# Fitting a nanobody to ribosomal protein L38e

A surface rich in lysine and arginine poses an awkward chemical problem: the charged tips favor water, while the flexible carbon stems offer nonpolar contact. This site on ribosomal protein L38e from Heterotrichida mixed such residues with aliphatic side chains on helices and prolines in a loop.

Target sequence: MQWWVYNNIPMPKEIKDVRMFIQKCRPENNSQKALAKHVTIKKIGKMTKFKLRCSQYLYTMVVDDAEKAEKIKKSLPPSLNKKEV

Starting nanobody: EVQLVESGGGVVQPGGSLRLSCVASRIISELYVAAWYRQTPGNQRDWLATIYADGSTEYADSVKGRFTVSRDNAKNTVYLQMNSLRPEDTALYYCRDLLGDYWGQGTLVTVSS

A model of the two together, with the target as the first chain:
């Protein structure tokens, strides 16, 4: 396995704290590596998985309460592109 | 970084109305999810209302039907319209940016004849 392939693959980072995840979605950080691009939302059984694509990072959060997942969707920045799959 | 400034507090008679405002400092700091709280001496801050980024709202039972939270994104401002005020509504009212976890310094509302 070539080392540069390993170093160029975005490593997913799981976030368990809802407030921290939403803060990663906000555009007020000037870090180009952490600039939020879009979020993908997927319901998997009773769980909802949020995937935040940043420039160099991929953040994930799994929420096991549908009502809590809806409140999180309501809390995402309006300017962030959102895709439900 | 984010400064929240509440205003609109004052003295009002029972049954009266007031509108509180909460202005976030710079445009780069937006009130995507905001909440109003109040505090009386010797007590912790009580949650009153939340407005979410998509415009949806939630209210505590104690104020539902009397208070309305709203937002003007162009002004980076959140409002709390308070109607049918009671002496029990006398408190220091706080605005909170839930995403950044910032608090304002509060605006005093006194409901008294």
């Amino acid at each position: 396995m070539q080392w540069w392939v390993y170093n160029n693959i975005p490593m997913p980072k799981e976030i368990k704290d809802v407030r921290m995840f939403i803060q990663k979605c906000r555009p007020e950080n000037n870090s180009q590596k952490a600039l939020a691009k879009h979020v993908t939302i997927k319901k998997i059984g009773k769980m909802t998985k949020f995937k935040l694509r940043c420039s160099q990072y991929l953040y994930t959060m799994v929420v096991d309460d549908a009502e809590k997942a809806e409140k999180i969707k309501k809390s995402l920045p309006p300017s962030l592109n959102k895709k439900e799959v | 970084e984010v400064q929240l400034v509440e205003s609109g507090g004052g003295v009002v008679q029972p049954g009266g109305s007031l509108r509180l405002s909460c202005v976030a400092s710079r445009i780069i700091s937006e009130l995507y999810v905001a909440a109003w709280y109040r505090q009386t001496p010797g007590n912790q801050r009580d949650w009153l209302a939340t407005i979410y980024a998509d415009g949806s709202t939630e209210y505590a039972d104690s104020v539902k039907g009397r208070f309305t939270v709203s937002r003007d994104n162009a002004k980076n401002t959140v409002y709390l319209q308070m109607n049918s005020l009671r002496p029990e509504d006398t408190a220091l009212y706080y605005c909170r940016d839930l995403l950044g976890d910032y608090w304002g310094q509060g605006t005093l509302v006194t409901v008294s004849s």

Residues are numbered sequentially along each chain, not by an antibody scheme. All structures were computed, and effects on binding were judged from a model's scoring of the interface, not measured. Each round altered the working design, meaning the best design up to that point.

## 1. Position 52

Changing tyrosine 52 to phenylalanine in CDR2 was predicted to impair binding. Tyr52 had rested against the target's Lys74, whereas the variant could not be placed reliably. Only a hydroxyl was removed, which suggests that this polar group mattered.

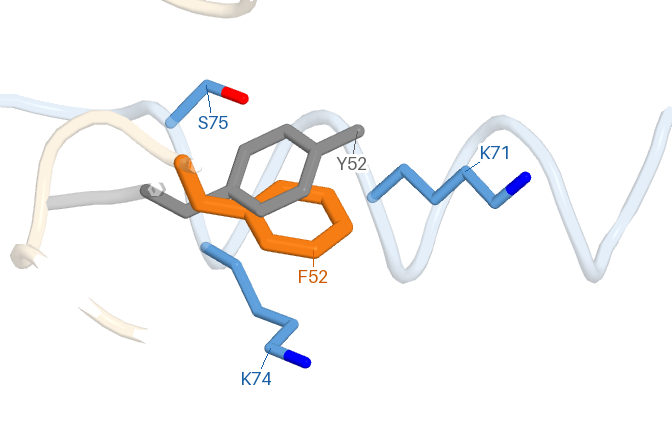
Tyrosine 52 (gray) to phenylalanine (orange), with target Lys71, Lys74 and Ser75 (blue). Here and below, any dashes link polar atoms that lie close in one sampled model; the text follows the consensus of the predictions, so the two can differ.

## 2. Position 54

With aspartate 54 changed to glutamine, predicted affinity fell. This CDR2 residue had packed against target Lys74, their backbones hydrogen bonded, and no convincing pose remained. Glutamine has the same backbone groups, so the lost negative charge or added length was probably responsible.

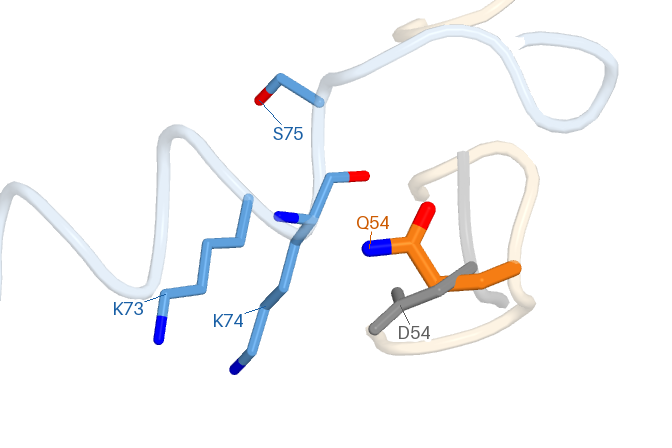
Aspartate 54 to glutamine, overlaid on the earlier pose, with target Lys73, Lys74 and Ser75.

## 3. Position 56

Serine 56 to threonine, also in CDR2, was inferior by the score. Ser56 had only grazed target Lys74, yet the variant's placement became uncertain. So faint a contact does not explain the loss.

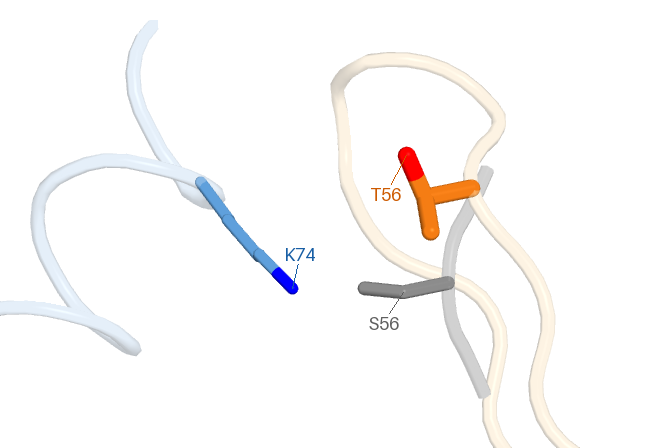
Serine 56 to threonine, with target Lys74.

## 4. Position 101

Changing aspartate 101 to leucine in CDR3 was predicted to be tolerated, without gain. Asp101 had just reached target Arg19, and leucine found no lasting partner. The starting nanobody remained the working design.

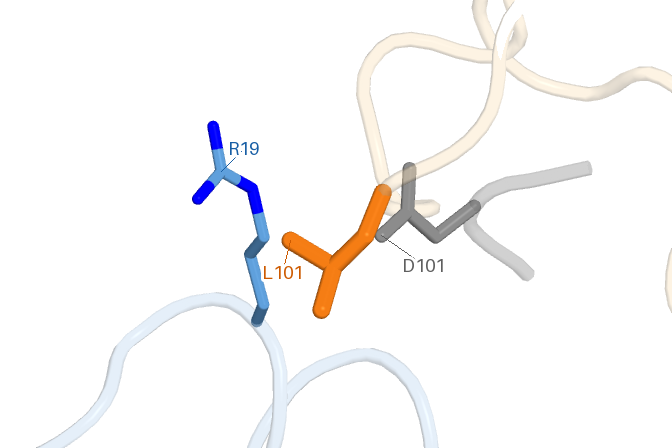
Aspartate 101 to leucine, with target Arg19.

## 5. Position 30

When glutamate 30 in CDR1 was changed to arginine, predicted affinity rose. Glu30 had brushed target Arg26, whereas Arg30 hydrogen bonded to it through its own backbone. The backbone of binder Leu98 also gained a bond to target Arg19. Since both bonds used the binder's main chain, the benefit may have come from how the loops settled. Arg30 was kept.

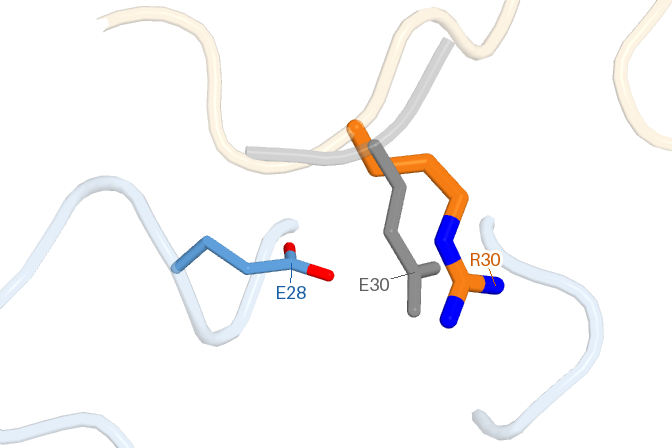
Glutamate 30 to arginine, with target Glu28.

## 6. Position 53

Alanine 53 to proline in CDR2 was predicted to be severely damaging. Ala53 had shared a main-chain hydrogen bond with target Lys74 and lain against Ser75, but the variant had no dependable pose. Proline lacks an amide hydrogen and restricts the backbone, and either feature could have broken this pairing.

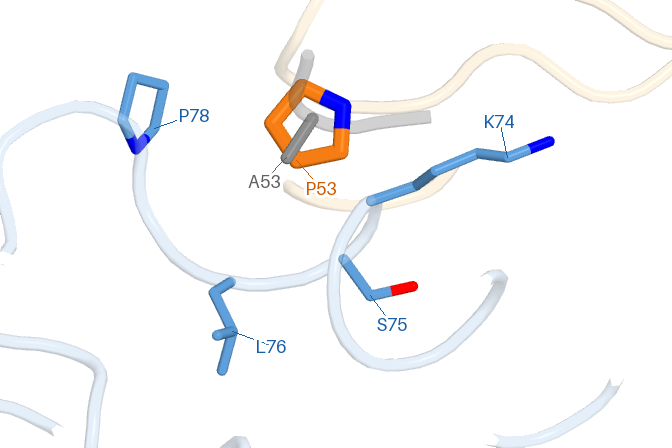
Alanine 53 to proline, overlaid on the earlier pose, with target Lys74, Ser75, Leu76 and Pro78.

## 7. Position 29

Changing serine 29 to tyrosine in CDR1 increased predicted affinity. Serine had packed against target Glu28, while tyrosine lay against Arg26. An aromatic ring offers a broad face to arginine, a plausible source of the gain. Tyr29 joined the working design.

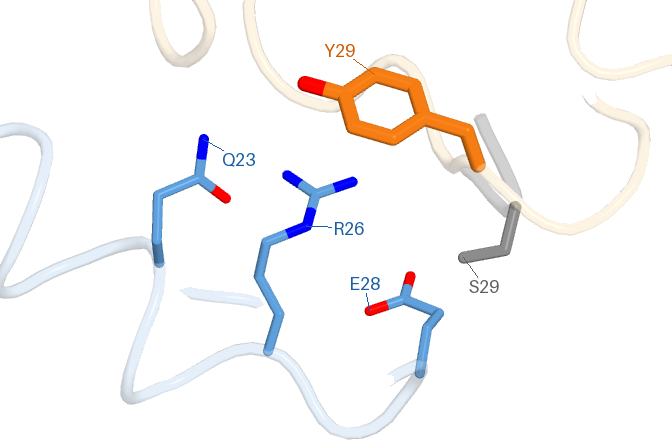
Serine 29 to tyrosine, with target Gln23, Arg26 and Glu28.

## 8. Position 33

On changing valine 33 to asparagine in CDR1, predicted affinity decreased. Asn33 kept valine's contact with target Ser75 and added a hydrogen bond to its backbone. However, binder Tyr32 lost its packing against target Arg26 and Glu28 and its bond to Glu28. That cost apparently outweighed the new bond, and the change was dropped.

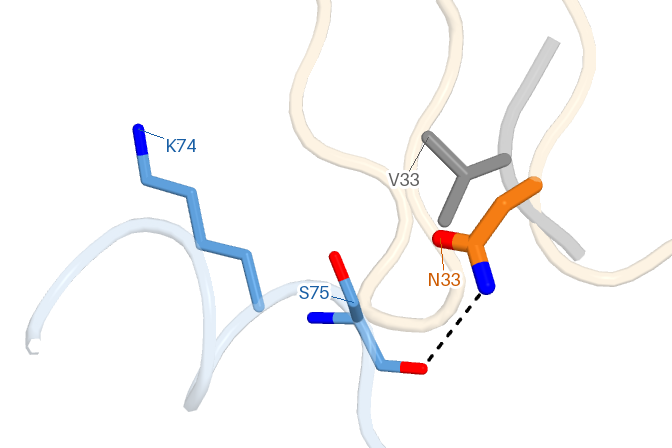
Valine 33 to asparagine, with target Lys74 and Ser75.

## 9. Positions 54 and 56

Aspartate 54 to phenylalanine with serine 56 to glycine was far inferior by the score. The binder took a different pose, with Phe54 against target Arg26, Ser75, Leu76, Pro77 and Pro78. The backbone bond from position 54 to target Lys74 was gone, and Gly56 held no stable contact. Wider packing did not make a better interface, though neither change could be blamed alone.

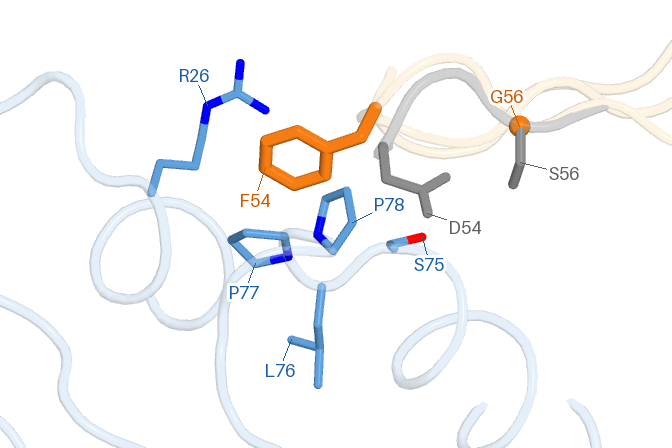
Aspartate 54 to phenylalanine and serine 56 to glycine, the old binder overlaid on the new pose, with target Arg26 and Ser75 through Pro78.

## 10. Positions 33 and 99

Valine 33 to asparagine with leucine 99 to tryptophan was predicted to improve binding. In CDR3, Leu99 had touched target Ile22 and bonded through its backbone to Gln23. Trp99 spread across target Val18, Ile22, Lys71, Ile72 and Ser75, and hydrogen bonded to Ser75. Asn33 again bonded to that serine's backbone, while binder Leu98 lost its bond to target Arg19.

Asn33 alone had been unfavorable in the same working design, so the comparison pointed to tryptophan, whose large ring probably covered the nonpolar helical patch more fully. Both changes were carried forward.

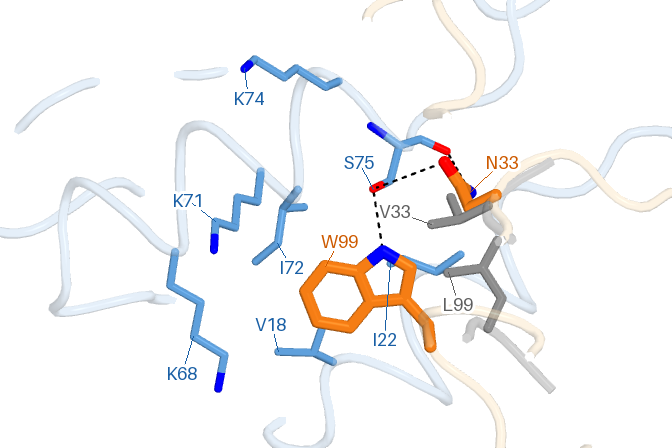
Leucine 99 to tryptophan and valine 33 to asparagine, with target residues including Val18, Ile22, Lys71, Ile72 and Ser75.

## 11. Position 33

After asparagine 33 was changed to histidine, predicted affinity fell sharply. Asn33 had packed and hydrogen bonded at target Ser75, and the variant had no credible placement. Valine and asparagine had both fitted here, so the ring may have been too bulky.

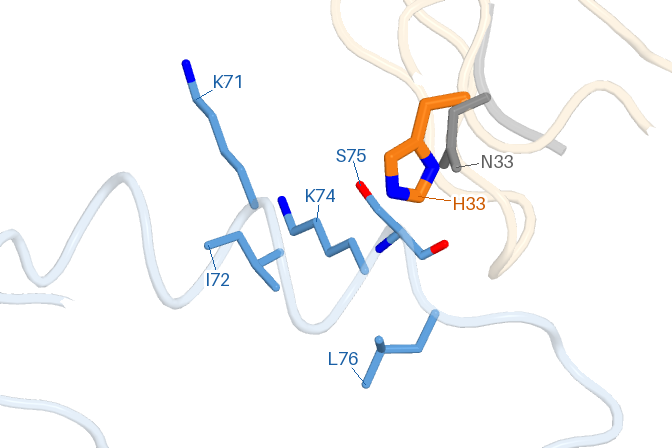
Asparagine 33 to histidine, overlaid on the earlier pose, with target residues including Lys74, Ser75 and Leu76.

## 12. Positions 99 and 100

Tryptophan 99 to asparagine with glycine 100 to tryptophan was predicted to impair binding greatly. Trp99 had covered the helical patch and Gly100 had skimmed target Arg19, but now no reliable pose emerged. A tryptophan one position along apparently could not substitute, although losing glycine's flexibility may also have hurt.

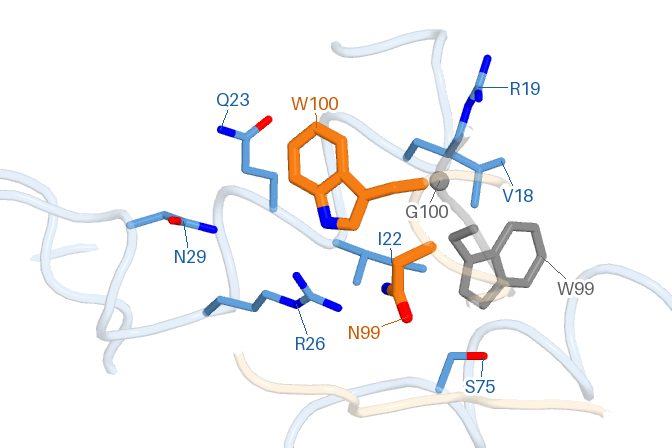
Tryptophan 99 to asparagine and glycine 100 to tryptophan, with target residues including Val18, Arg19, Ile22 and Ser75.

## 13. Positions 31 and 55

Leucine 31 to isoleucine in CDR1, with glycine 55 to aspartate in CDR2, was superior by the score. Neither position held a persistent target contact before or after, so contacts do not explain the gain. Both changes entered the working design.

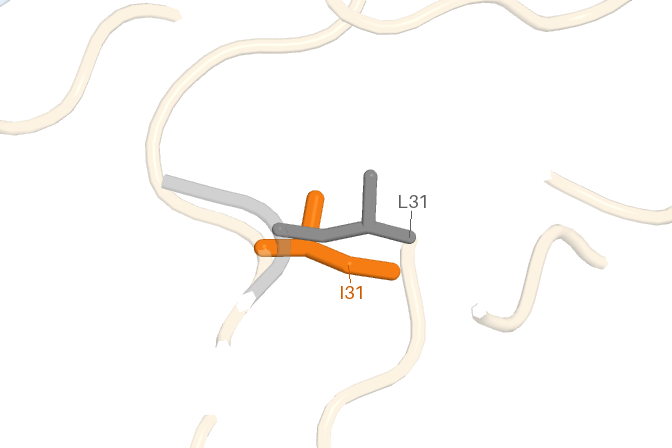
Leucine 31 to isoleucine, with no target residue near enough to be drawn.

## 14. Positions 32 and 54

Changing tyrosine 32 to aspartate and aspartate 54 to tryptophan decreased predicted affinity steeply. Tyr32 in CDR1 had packed against target Arg26, Glu28, Pro77 and Pro78 and bonded to Glu28; Asp32 offered only a salt bridge to Arg26. Trp54 left target Lys74, bonded to the backbone of Leu76 and lay against Pro77, Pro78 and Lys82. Binder Arg30 also lost its bond to target Arg26. The new contacts seemingly could not repay these combined losses.

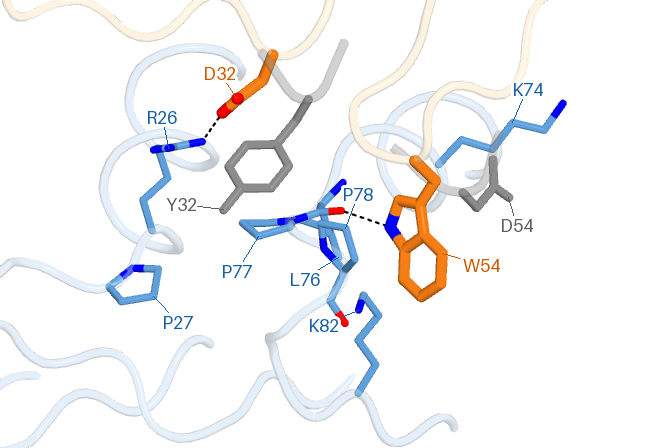
Tyrosine 32 to aspartate and aspartate 54 to tryptophan, with target residues including Arg26, Lys74, Leu76, Pro77 and Pro78.

## 15. Position 58

Glutamate 58 to tyrosine in CDR2 left predicted affinity essentially unchanged. Glu58 had lightly touched target Lys71 and Lys74, and Tyr58 hydrogen bonded to Lys74. The bond perhaps only offset the loss of negative charge near the lysines. Glu58 stayed.

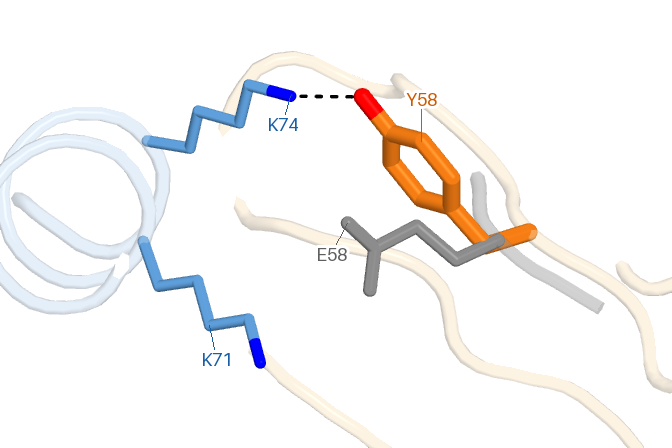
Glutamate 58 to tyrosine, with target Lys71 and Lys74.

## 16. Positions 54 and 98

Aspartate 54 to tyrosine with leucine 98 to asparagine was predicted to be highly damaging. Asp54 had paired with target Lys74, while Leu98 in CDR3 had scarcely reached Ser75. The variant could not be positioned with confidence. This fitted a preference for aspartate at 54, although Asn98 may have contributed.

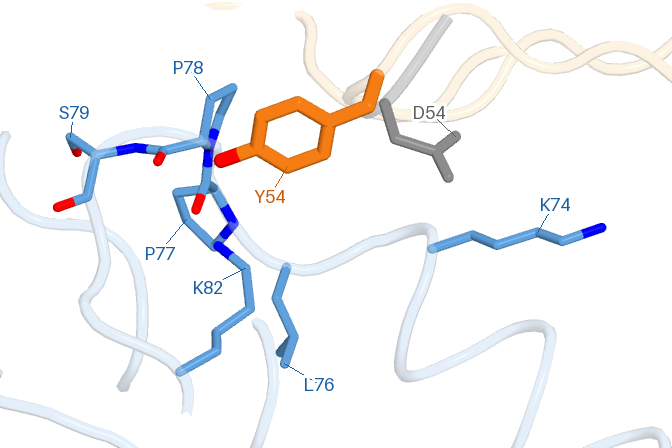
Aspartate 54 to tyrosine, overlaid on the earlier pose, with target residues including Lys74, Leu76, Pro77 and Pro78.

## The resulting design

The best design came from round 13 and carried Tyr29, Arg30, Ile31, Asn33, Asp55 and Trp99. It was far superior to the start by the score, and its interface was predicted with confidence.

Final sequence: EVQLVESGGGVVQPGGSLRLSCVASRIIYRIYNAAWYRQTPGNQRDWLATIYADDSTEYADSVKGRFTVSRDNAKNTVYLQMNSLRPEDTALYYCRDLWGDYWGQGTLVTVSS

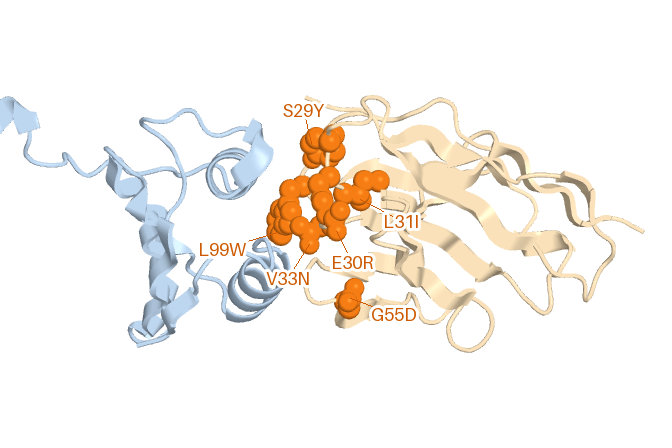
The final complex, with the target pale blue, the binder pale orange and side chains that differ from the start as orange spheres.

## What the predictions favored

In CDR3, the predictions favored tryptophan at 99, covering target Val18, Ile22 and Ile72 and bonding to Ser75. Binder Asp101 ended in a salt bridge with target Arg19, though it had been replaceable earlier.

In CDR1, they favored tyrosines at 29 and 32 against target Arg26, arginine at 30 with its backbone bond, and a compact side chain at 33. Asparagine there was favorable only in company with Trp99 and was never shown to beat valine.

In CDR2, they favored Tyr52 with its hydroxyl, a small Ala53, a short acidic Asp54 and serine at 56, with the backbone at 53 and 54 bonded to target Lys74.

The changes to avoid were proline at 53, histidine at 33, shifting the tryptophan from 99 to 100, and anything that cost Tyr32 its packing. Every variant with a larger residue at 54 also fell in predicted affinity, although the aromatic ones were tried only alongside other changes.